Biochemist: The target is a Dictyostelium protein containing the guanine nucleotide exchange domain of translation elongation factor EF1B beta/delta. The site is a face of beta strands and neighbouring loops, and the binder is a 116-residue nanobody.

Target sequence: MTGKISIVFRVSPLDEETDIKEVESKVRSITKEGLLWGDSKIEPVFGDIKLLKILAVIDSSVSVEDIEQEISDFDDLVQSVTCENMSLI

Starting nanobody: QVQLVESGGGLVRTGGSLRLSCAASGSISSSAFIKWYRQAPGLQREWIATILHEEYKSYASSVEGRFTGSRENEETVYLYLNNLEPEDTAVYYCEVWDPFDDTSYWGQGTQVTVSS

Predicted complex (target, then binder):
């Protein structure tokens, strides 16, 4: 498979005290061969809580699950992560 | 709402070149993917290219090396068609796909006819 995959990661901050821009900075610090981060959006959910949605373009050989785990491992910043709108591009 | 208009099609001899344009009525998000398709009479619509920006371009094997896409600016995308053959005769379509909300916009198509 020679194509690339588009993914939007939906990242929930640990709590409402968590700076969502700090979350984005940590997510963008993840580097892997074949992974490139794209644009992001910050969306209000409830009260002062905001979510991060961030675009990634990855080679089909890159493990999505590994990236999710690395995001989840930011235990002081991230409550959860899910994938949205995965598409071959 | 963004509207897309393809243009630049026409009649060309085998071996010739054309530049197709996909022009948007508004700004195309930097996050959006621009996809090109073509449809020959009696056949299914075929994906041929995807462009995000100058560093992210992907092509179908049938056109790789002959066709090149580029994102000119926020409103215009080009598809350069080189070394055209009669089998490239089709209506060419552009699509803009926003991965954040999974929405697509399509143009009406532009006809490319390659004569032998």
């Amino acid at each position: 498979m020679t194509g690339k995959i588009s993914i939007v990661f939906r990242v929930s901050p640990l709590d409402e005290e968590t700076d969502i821009k700090e979350v984005e900075s940590k997510v963008r610090s993840i580097t892997k061969e074949g992974l490139l981060w794209g644009d992001s959006k910050i969306e209000p959910v409830f009260g002062d809580i905001k979510l991060l949605k961030i675009l990634a373009v990855i080679d089909s050989s890159v493990s999505v699950e590994d990236i999710e785990q690395e995001i989840s491992d930011f235990d002081d910043l991230v409550q959860s992560v899910t994938c949205e709108n995965m598409s071959l591009i | 709402q963004v509207q897309l208009v393809e243009s630049g099609g026409g009649l060309v001899r085998t071996g010739g070149s054309l530049r197709l344009s996909c022009a948007a009525s508004g700004s195309i998000s930097s996050s959006a993917f621009i996809k090109w398709y073509r449809q020959a009479p009696g056949l299914q619509r075929e994906w041929i290219a995807t462009i995000l920006h100058e560093e992210y371009k992907s092509y179908a094997s049938s056109v790789e090396g002959r066709f090149t896409g580029s994102r000119e600016n926020e409103e215009t995308v080009y598809l350069y068609l080189n070394n055209l053959e009669p089998e490239d005769t089709a209506v060419y379509y552009c699509e803009v796909w926003d991965p954040f909300d999974d929405t697509s916009y399509w143009g009406q198509g532009t006809q490319v006819t390659v004569s032998s």

How should I read the results?

Structural biologist: All structures and binding outcomes here are computed predictions, not experimental measurements. Each candidate is made from, and compared with, the best design so far, called the working design. Numbering is sequential along each chain, without an antibody numbering scheme.

Biochemist: What happens with F to R at position 33, in CDR1?

Structural biologist: Predicted binding is greatly reduced. The binder's F33 rests against target S6, L55, V57 and I89, and with arginine no reliable binding arrangement emerges. A charged side chain probably suits this largely hydrophobic patch poorly.

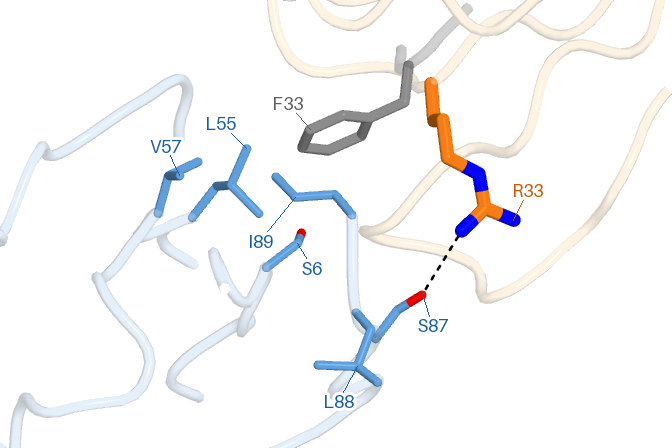
F to R at position 33 near target S6, L55, V57 and I89, with the old side chain gray, the new one orange and target residues blue. Here and below, any dashes link polar atoms that lie close in one sampled model; only those that persist from model to model count as bonds in the text.

Biochemist: How about L to R at position 52, D to M at position 98 and F to Q at position 100?

Structural biologist: This candidate is expected to be a much weaker binder, and cannot be placed with confidence. Binder L52 and D98 only graze the target, whereas F100 in CDR3 contacts target V8, D39 through K41, and K53 through L55. Losing that ring is the likeliest cause, though the mutations are not separated.

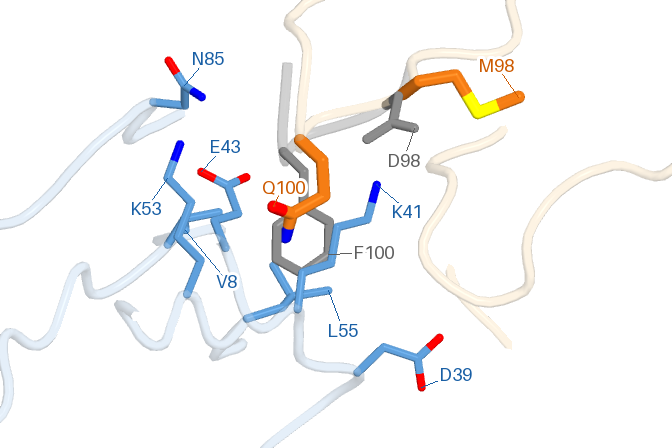
F to Q at position 100 and D to M at position 98, overlaid on the earlier pose near target V8, K41, K53 and L55.

Biochemist: And W to Y at position 97, in CDR3?

Structural biologist: Predicted binding is improved, and this becomes the working design. Tryptophan lies against target S6 and S87, while tyrosine keeps only S87. The smaller aromatic ring may fit more comfortably, but the contacts alone don't explain the gain.

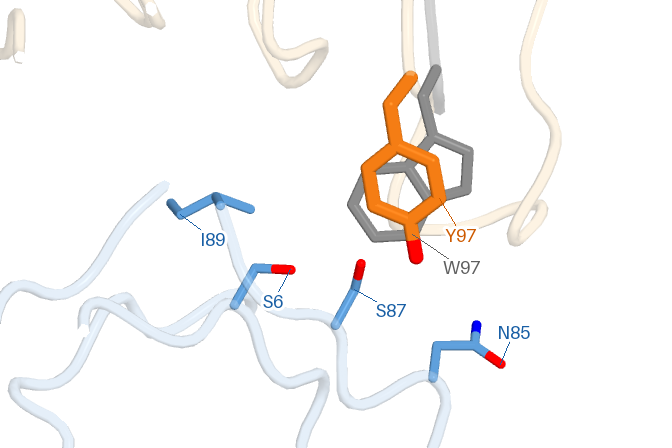
W to Y at position 97, beside target S6 and S87.

Biochemist: What does S to Q at position 31 do?

Structural biologist: It is inferior by the score, so serine stays. The binder's S31 hydrogen-bonds to target D39; glutamine bonds to that residue's backbone and also reaches target L55. Meanwhile, binder S30 loses its bond to D39, and F100 loses contact with target D39 and S40. The longer side chain seems to unsettle its neighbours.

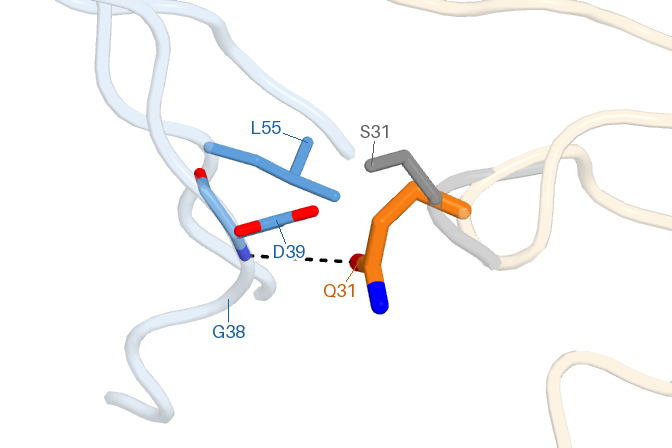
S to Q at position 31, with target G38, D39 and L55.

Biochemist: What about P to V at position 99?

Structural biologist: Predicted binding is sharply reduced. Binder P99 sits against target L55, and its backbone hydrogen-bonds to target N85. Valine is also hydrophobic, yet yields no dependable pose, suggesting that proline's constraint on the CDR3 backbone matters.

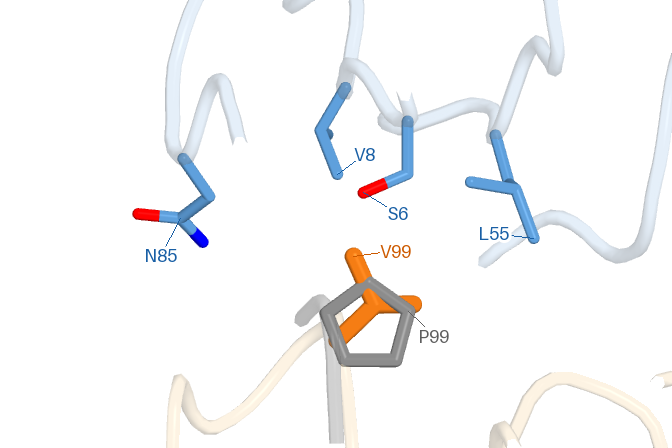
P to V at position 99, near target V8, L55 and N85.

Biochemist: Suppose we combine L to P at position 52, P to V at position 99 and D to Q at position 102?

Structural biologist: That is far inferior by the score. The model cannot settle on a complex, leaving no counterpart to binder L52 brushing target V57 or D102 touching target N85. Valine at 99 has this effect alone, so we learn little about the other mutations.

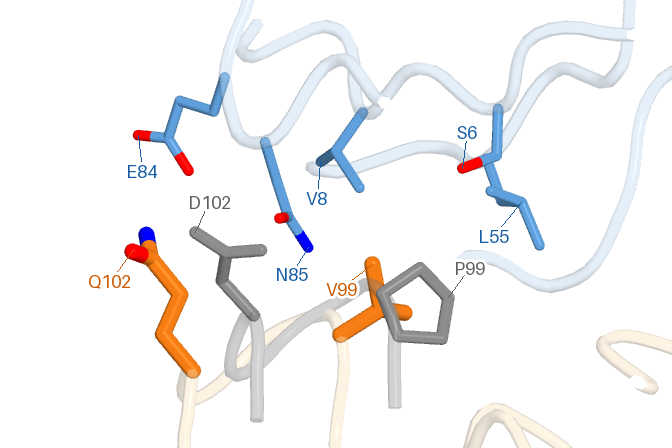
P to V at position 99 and D to Q at position 102, near target L55, E84 and N85.

Biochemist: How does P to I at position 99 fare?

Structural biologist: A much weaker binder is expected. Proline's contacts with target L55 and N85 again give way to an uncertain placement. Isoleucine and valine both branch close to the backbone and lack proline's ring, so hydrophobic bulk apparently cannot substitute for its shape.

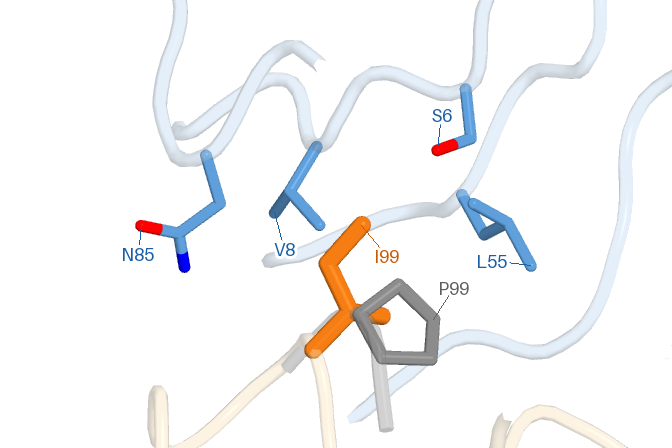
P to I at position 99, with target V8, L55 and N85.

Biochemist: Take S to Y at position 31, Y to H at position 59 and D to M at position 102.

Structural biologist: Predicted binding is reduced. Binder Y31 still touches target D39, but hydrogen-bonds to target K41 instead. Position 59 loses a marginal contact with target M1, and methionine at 102 stays against target N85. Binder F100 also parts from D39, as it does with glutamine at 31. That hints at crowding, without isolating the cause.

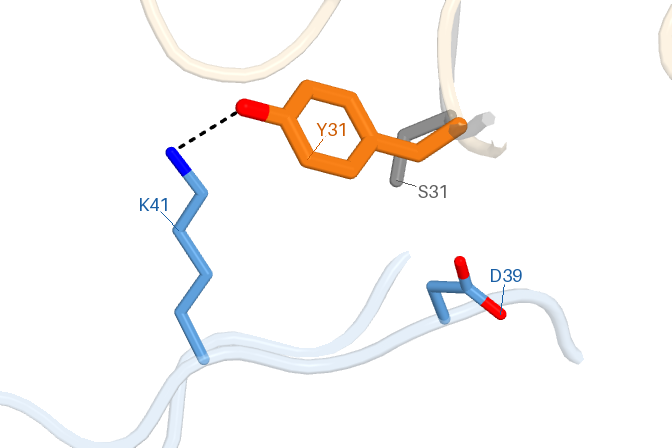
S to Y at position 31, beside target D39 and K41.

Biochemist: What comes of Y to I at position 97?

Structural biologist: By the score it is greatly inferior. The binder's tyrosine lies against target S87, whereas isoleucine gives no trustworthy arrangement. Shrinking the side chain is evidently not enough; a flat aromatic face may be what fits here.

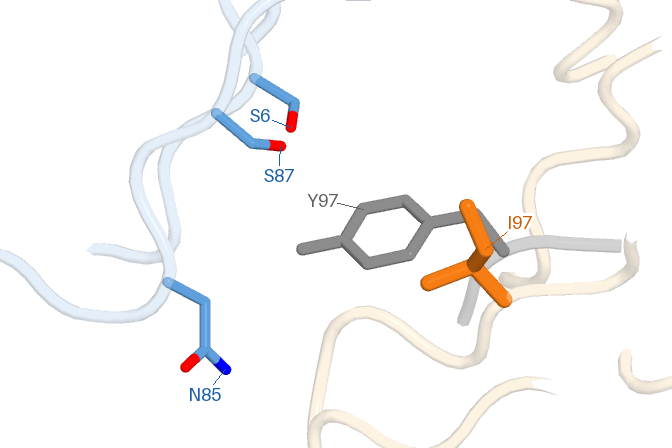
Y to I at position 97, near target S6, N85 and S87.

Biochemist: And F to Y at position 33?

Structural biologist: Predicted binding is greatly reduced. Tyrosine keeps the contacts with target S6, L55, V57 and I89 and adds a hydrogen bond to S6, while binder T50 loses touch with I89. Those small changes hardly explain so large a drop. Burying the hydroxyl may cost more than its bond repays.

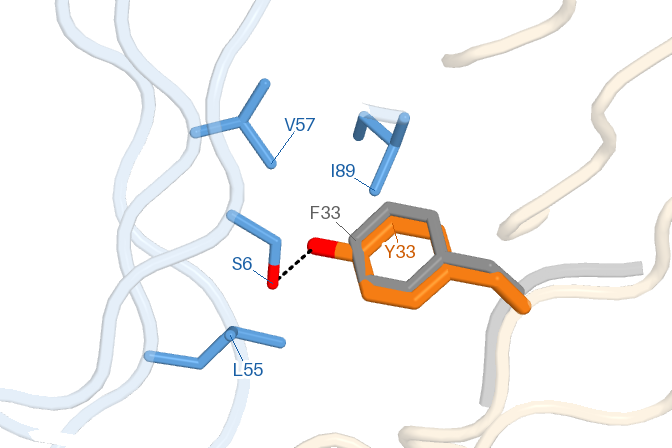
F to Y at position 33, among target S6, L55, V57 and I89.

Biochemist: What about S to A at position 30, F to H at position 33 and Y to W at position 59?

Structural biologist: The candidate is expected to be a far weaker binder. Alanine cannot make serine's hydrogen bond to target D39, and tryptophan at 59 finds no lasting contact. Histidine bonds to target S6 but gives up phenylalanine's hydrophobic packing. Binder L52 gains target I89, while Y56 loses target L36 and V57. The blame cannot be divided, though the result fits a dislike of polarity at 33.

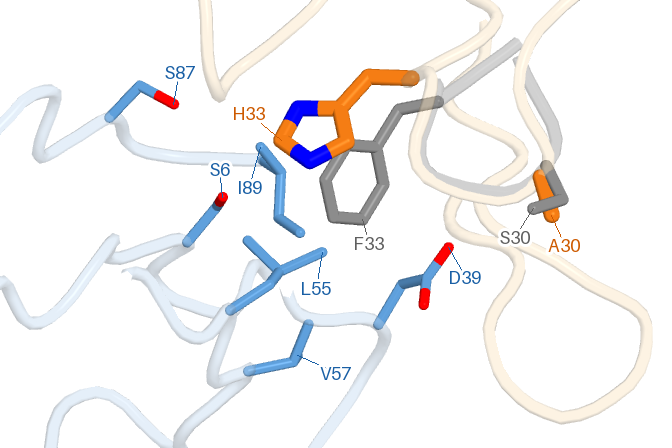
F to H at position 33 and S to A at position 30, near target S6, D39, L55 and V57.

Biochemist: How does Y to R at position 97 compare?

Structural biologist: It is much inferior by the score. Arginine replaces the ring's packing against target S87 with a hydrogen bond, and binder F100 loses target L55. A flexible, charged side chain may support CDR3 less well than an aromatic one.

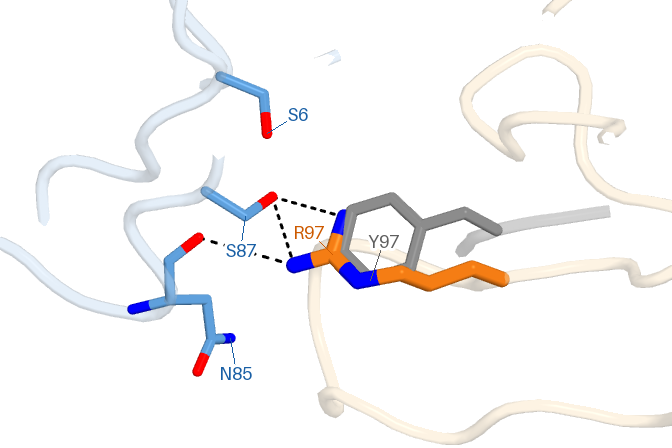
Y to R at position 97, with target S6, N85 and S87.

Biochemist: Consider F to Y at position 33, S to R at position 58 and Y to P at position 97.

Structural biologist: Predicted binding is heavily reduced. The nanobody shifts: Y33 retains only target S6 and I89, P97 has no stable contact, and S30 and S31 both let go of target D39. New hydrogen bonds, including binder R58 to the backbone of target I89, apparently don't compensate. Tyrosine at 33 is costly alone, so arginine's own effect is unclear.

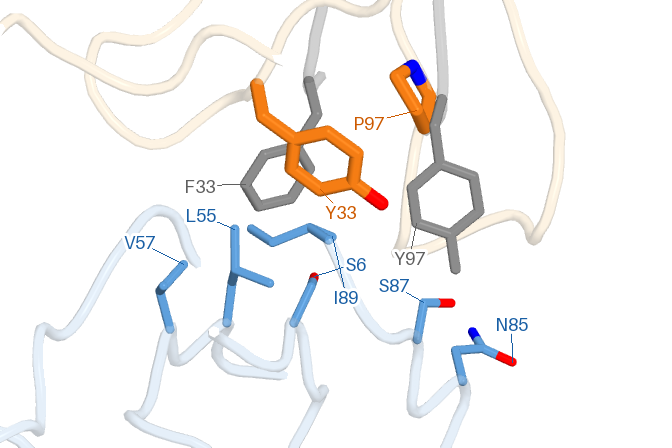
F to Y at position 33 and Y to P at position 97, near target S6, L55, S87 and I89.

Biochemist: What does D to F at position 102 give?

Structural biologist: We expect a weaker binder. Both side chains touch target N85, so the ring gains no new partner. Elsewhere, binder T50 loses target I89 and F100 loses target D39. Extra bulk at this polar edge may nudge the nanobody out of place.

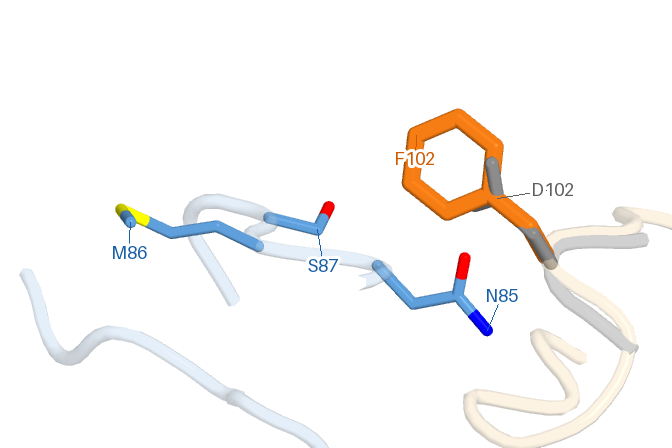
D to F at position 102, near target N85, M86 and S87.

Biochemist: And S to E at position 58, in CDR2?

Structural biologist: This candidate is superior by the score and becomes the working design. Serine has no consistent target contact, while glutamate reaches target T2 and K4, forming a salt bridge with the lysine. The binder's framework W47 now meets target M1 and T2, and Y56 gains target I89. Length and complementary charge plausibly draw in the target's N-terminus.

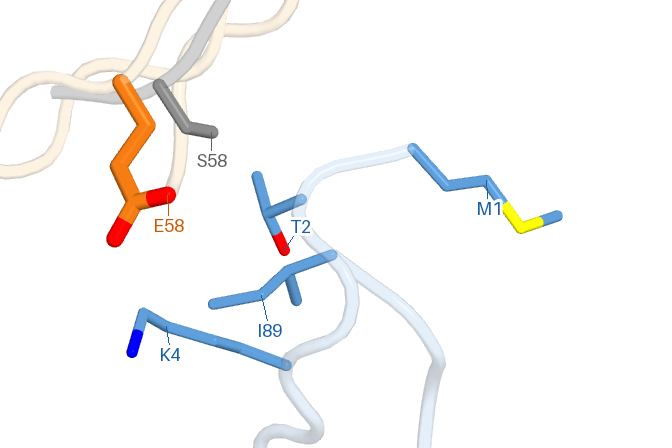
S to E at position 58, with target M1, T2, K4 and I89.

Biochemist: What happens with S to E at position 29, H to F at position 53 and E to D at position 54?

Structural biologist: Predicted binding is reduced, so none is kept. Binder position 29, previously unengaged, forms a salt bridge with target K41, but S31 loses its hydrogen bond to target D39. Positions 53 and 54 make no steady contact before or after. The new charge pair may come at the expense of CDR1's fit.

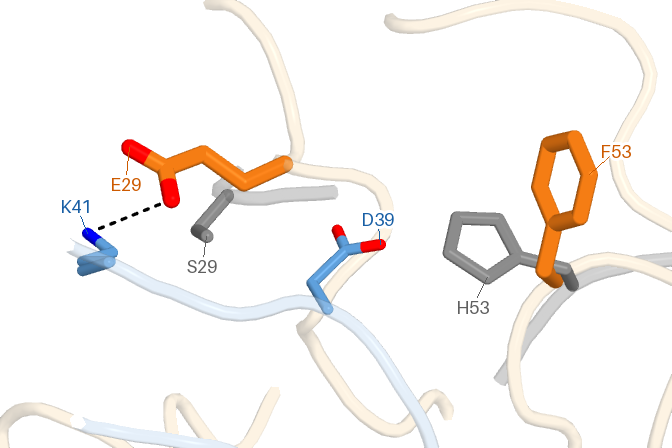
S to E at position 29 and H to F at position 53, with target D39 and K41.

Biochemist: And H to F at position 53, E to D at position 54 and Y to S at position 56?

Structural biologist: This is expected to be a stronger binder, and all three mutations are kept. Serine gives up the tyrosine's contacts with target K4, L36, V57 and I89. Binder F53 now spreads over target L36, W37, G38, L55 and V57, while D54 touches L36 and L52 gains I89. Binder S31 no longer packs against target D39, but still hydrogen-bonds to it.

F53 and D54 make no such contacts in the previous candidate, which retains Y56. Removing that ring may let CDR2 settle onto the hydrophobic surface, although the candidates also differ at 29, and no single mutation can take the credit.

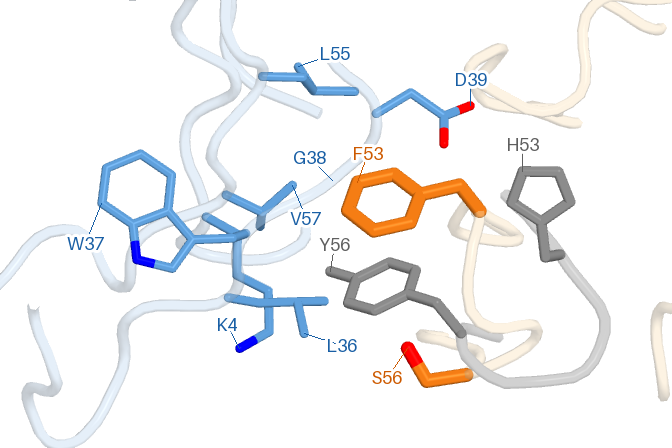
H to F at position 53 and Y to S at position 56, near target K4, L36, W37, L55 and V57.

Biochemist: Which design is best overall?

Structural biologist: That one, carrying F53, D54, S56, E58 and Y97. Its predicted binding is greatly improved over the start, and its interface is modelled confidently.

Final nanobody: QVQLVESGGGLVRTGGSLRLSCAASGSISSSAFIKWYRQAPGLQREWIATILFDESKEYASSVEGRFTGSRENEETVYLYLNNLEPEDTAVYYCEVYDPFDDTSYWGQGTQVTVSS

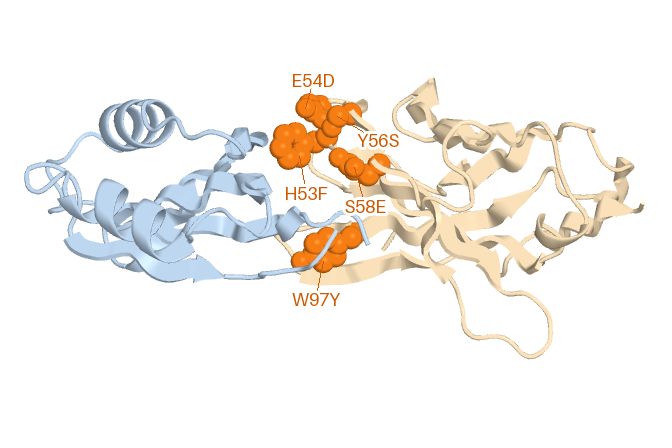
The final complex, with the target pale blue, the binder pale orange and side chains that differ from the start as orange spheres.

Biochemist: So what does this target want from a binder?

Structural biologist: The predictions favor hydrophobic cover for target L55, V57 and I89, centred on binder F33. In CDR3 they favor tyrosine at 97 against target S87, proline at 99, and keeping the broadly connected F100, though that residue is never changed alone. Small serines at binder positions 30 and 31 supply hydrogen bonds to target D39.

In CDR2, they favor glutamate at 58 beside target T2 and K4, although the final model shows packing there without the salt bridge. They also favor F53 and D54 near target L36, in combination with a small residue at 56.

They argue against polar or charged groups at binder position 33, nonaromatic residues at 97, replacing proline at 99, and added bulk at 31 or 102. A new hydrogen bond or salt bridge seems of little value here when it disturbs the surrounding fit.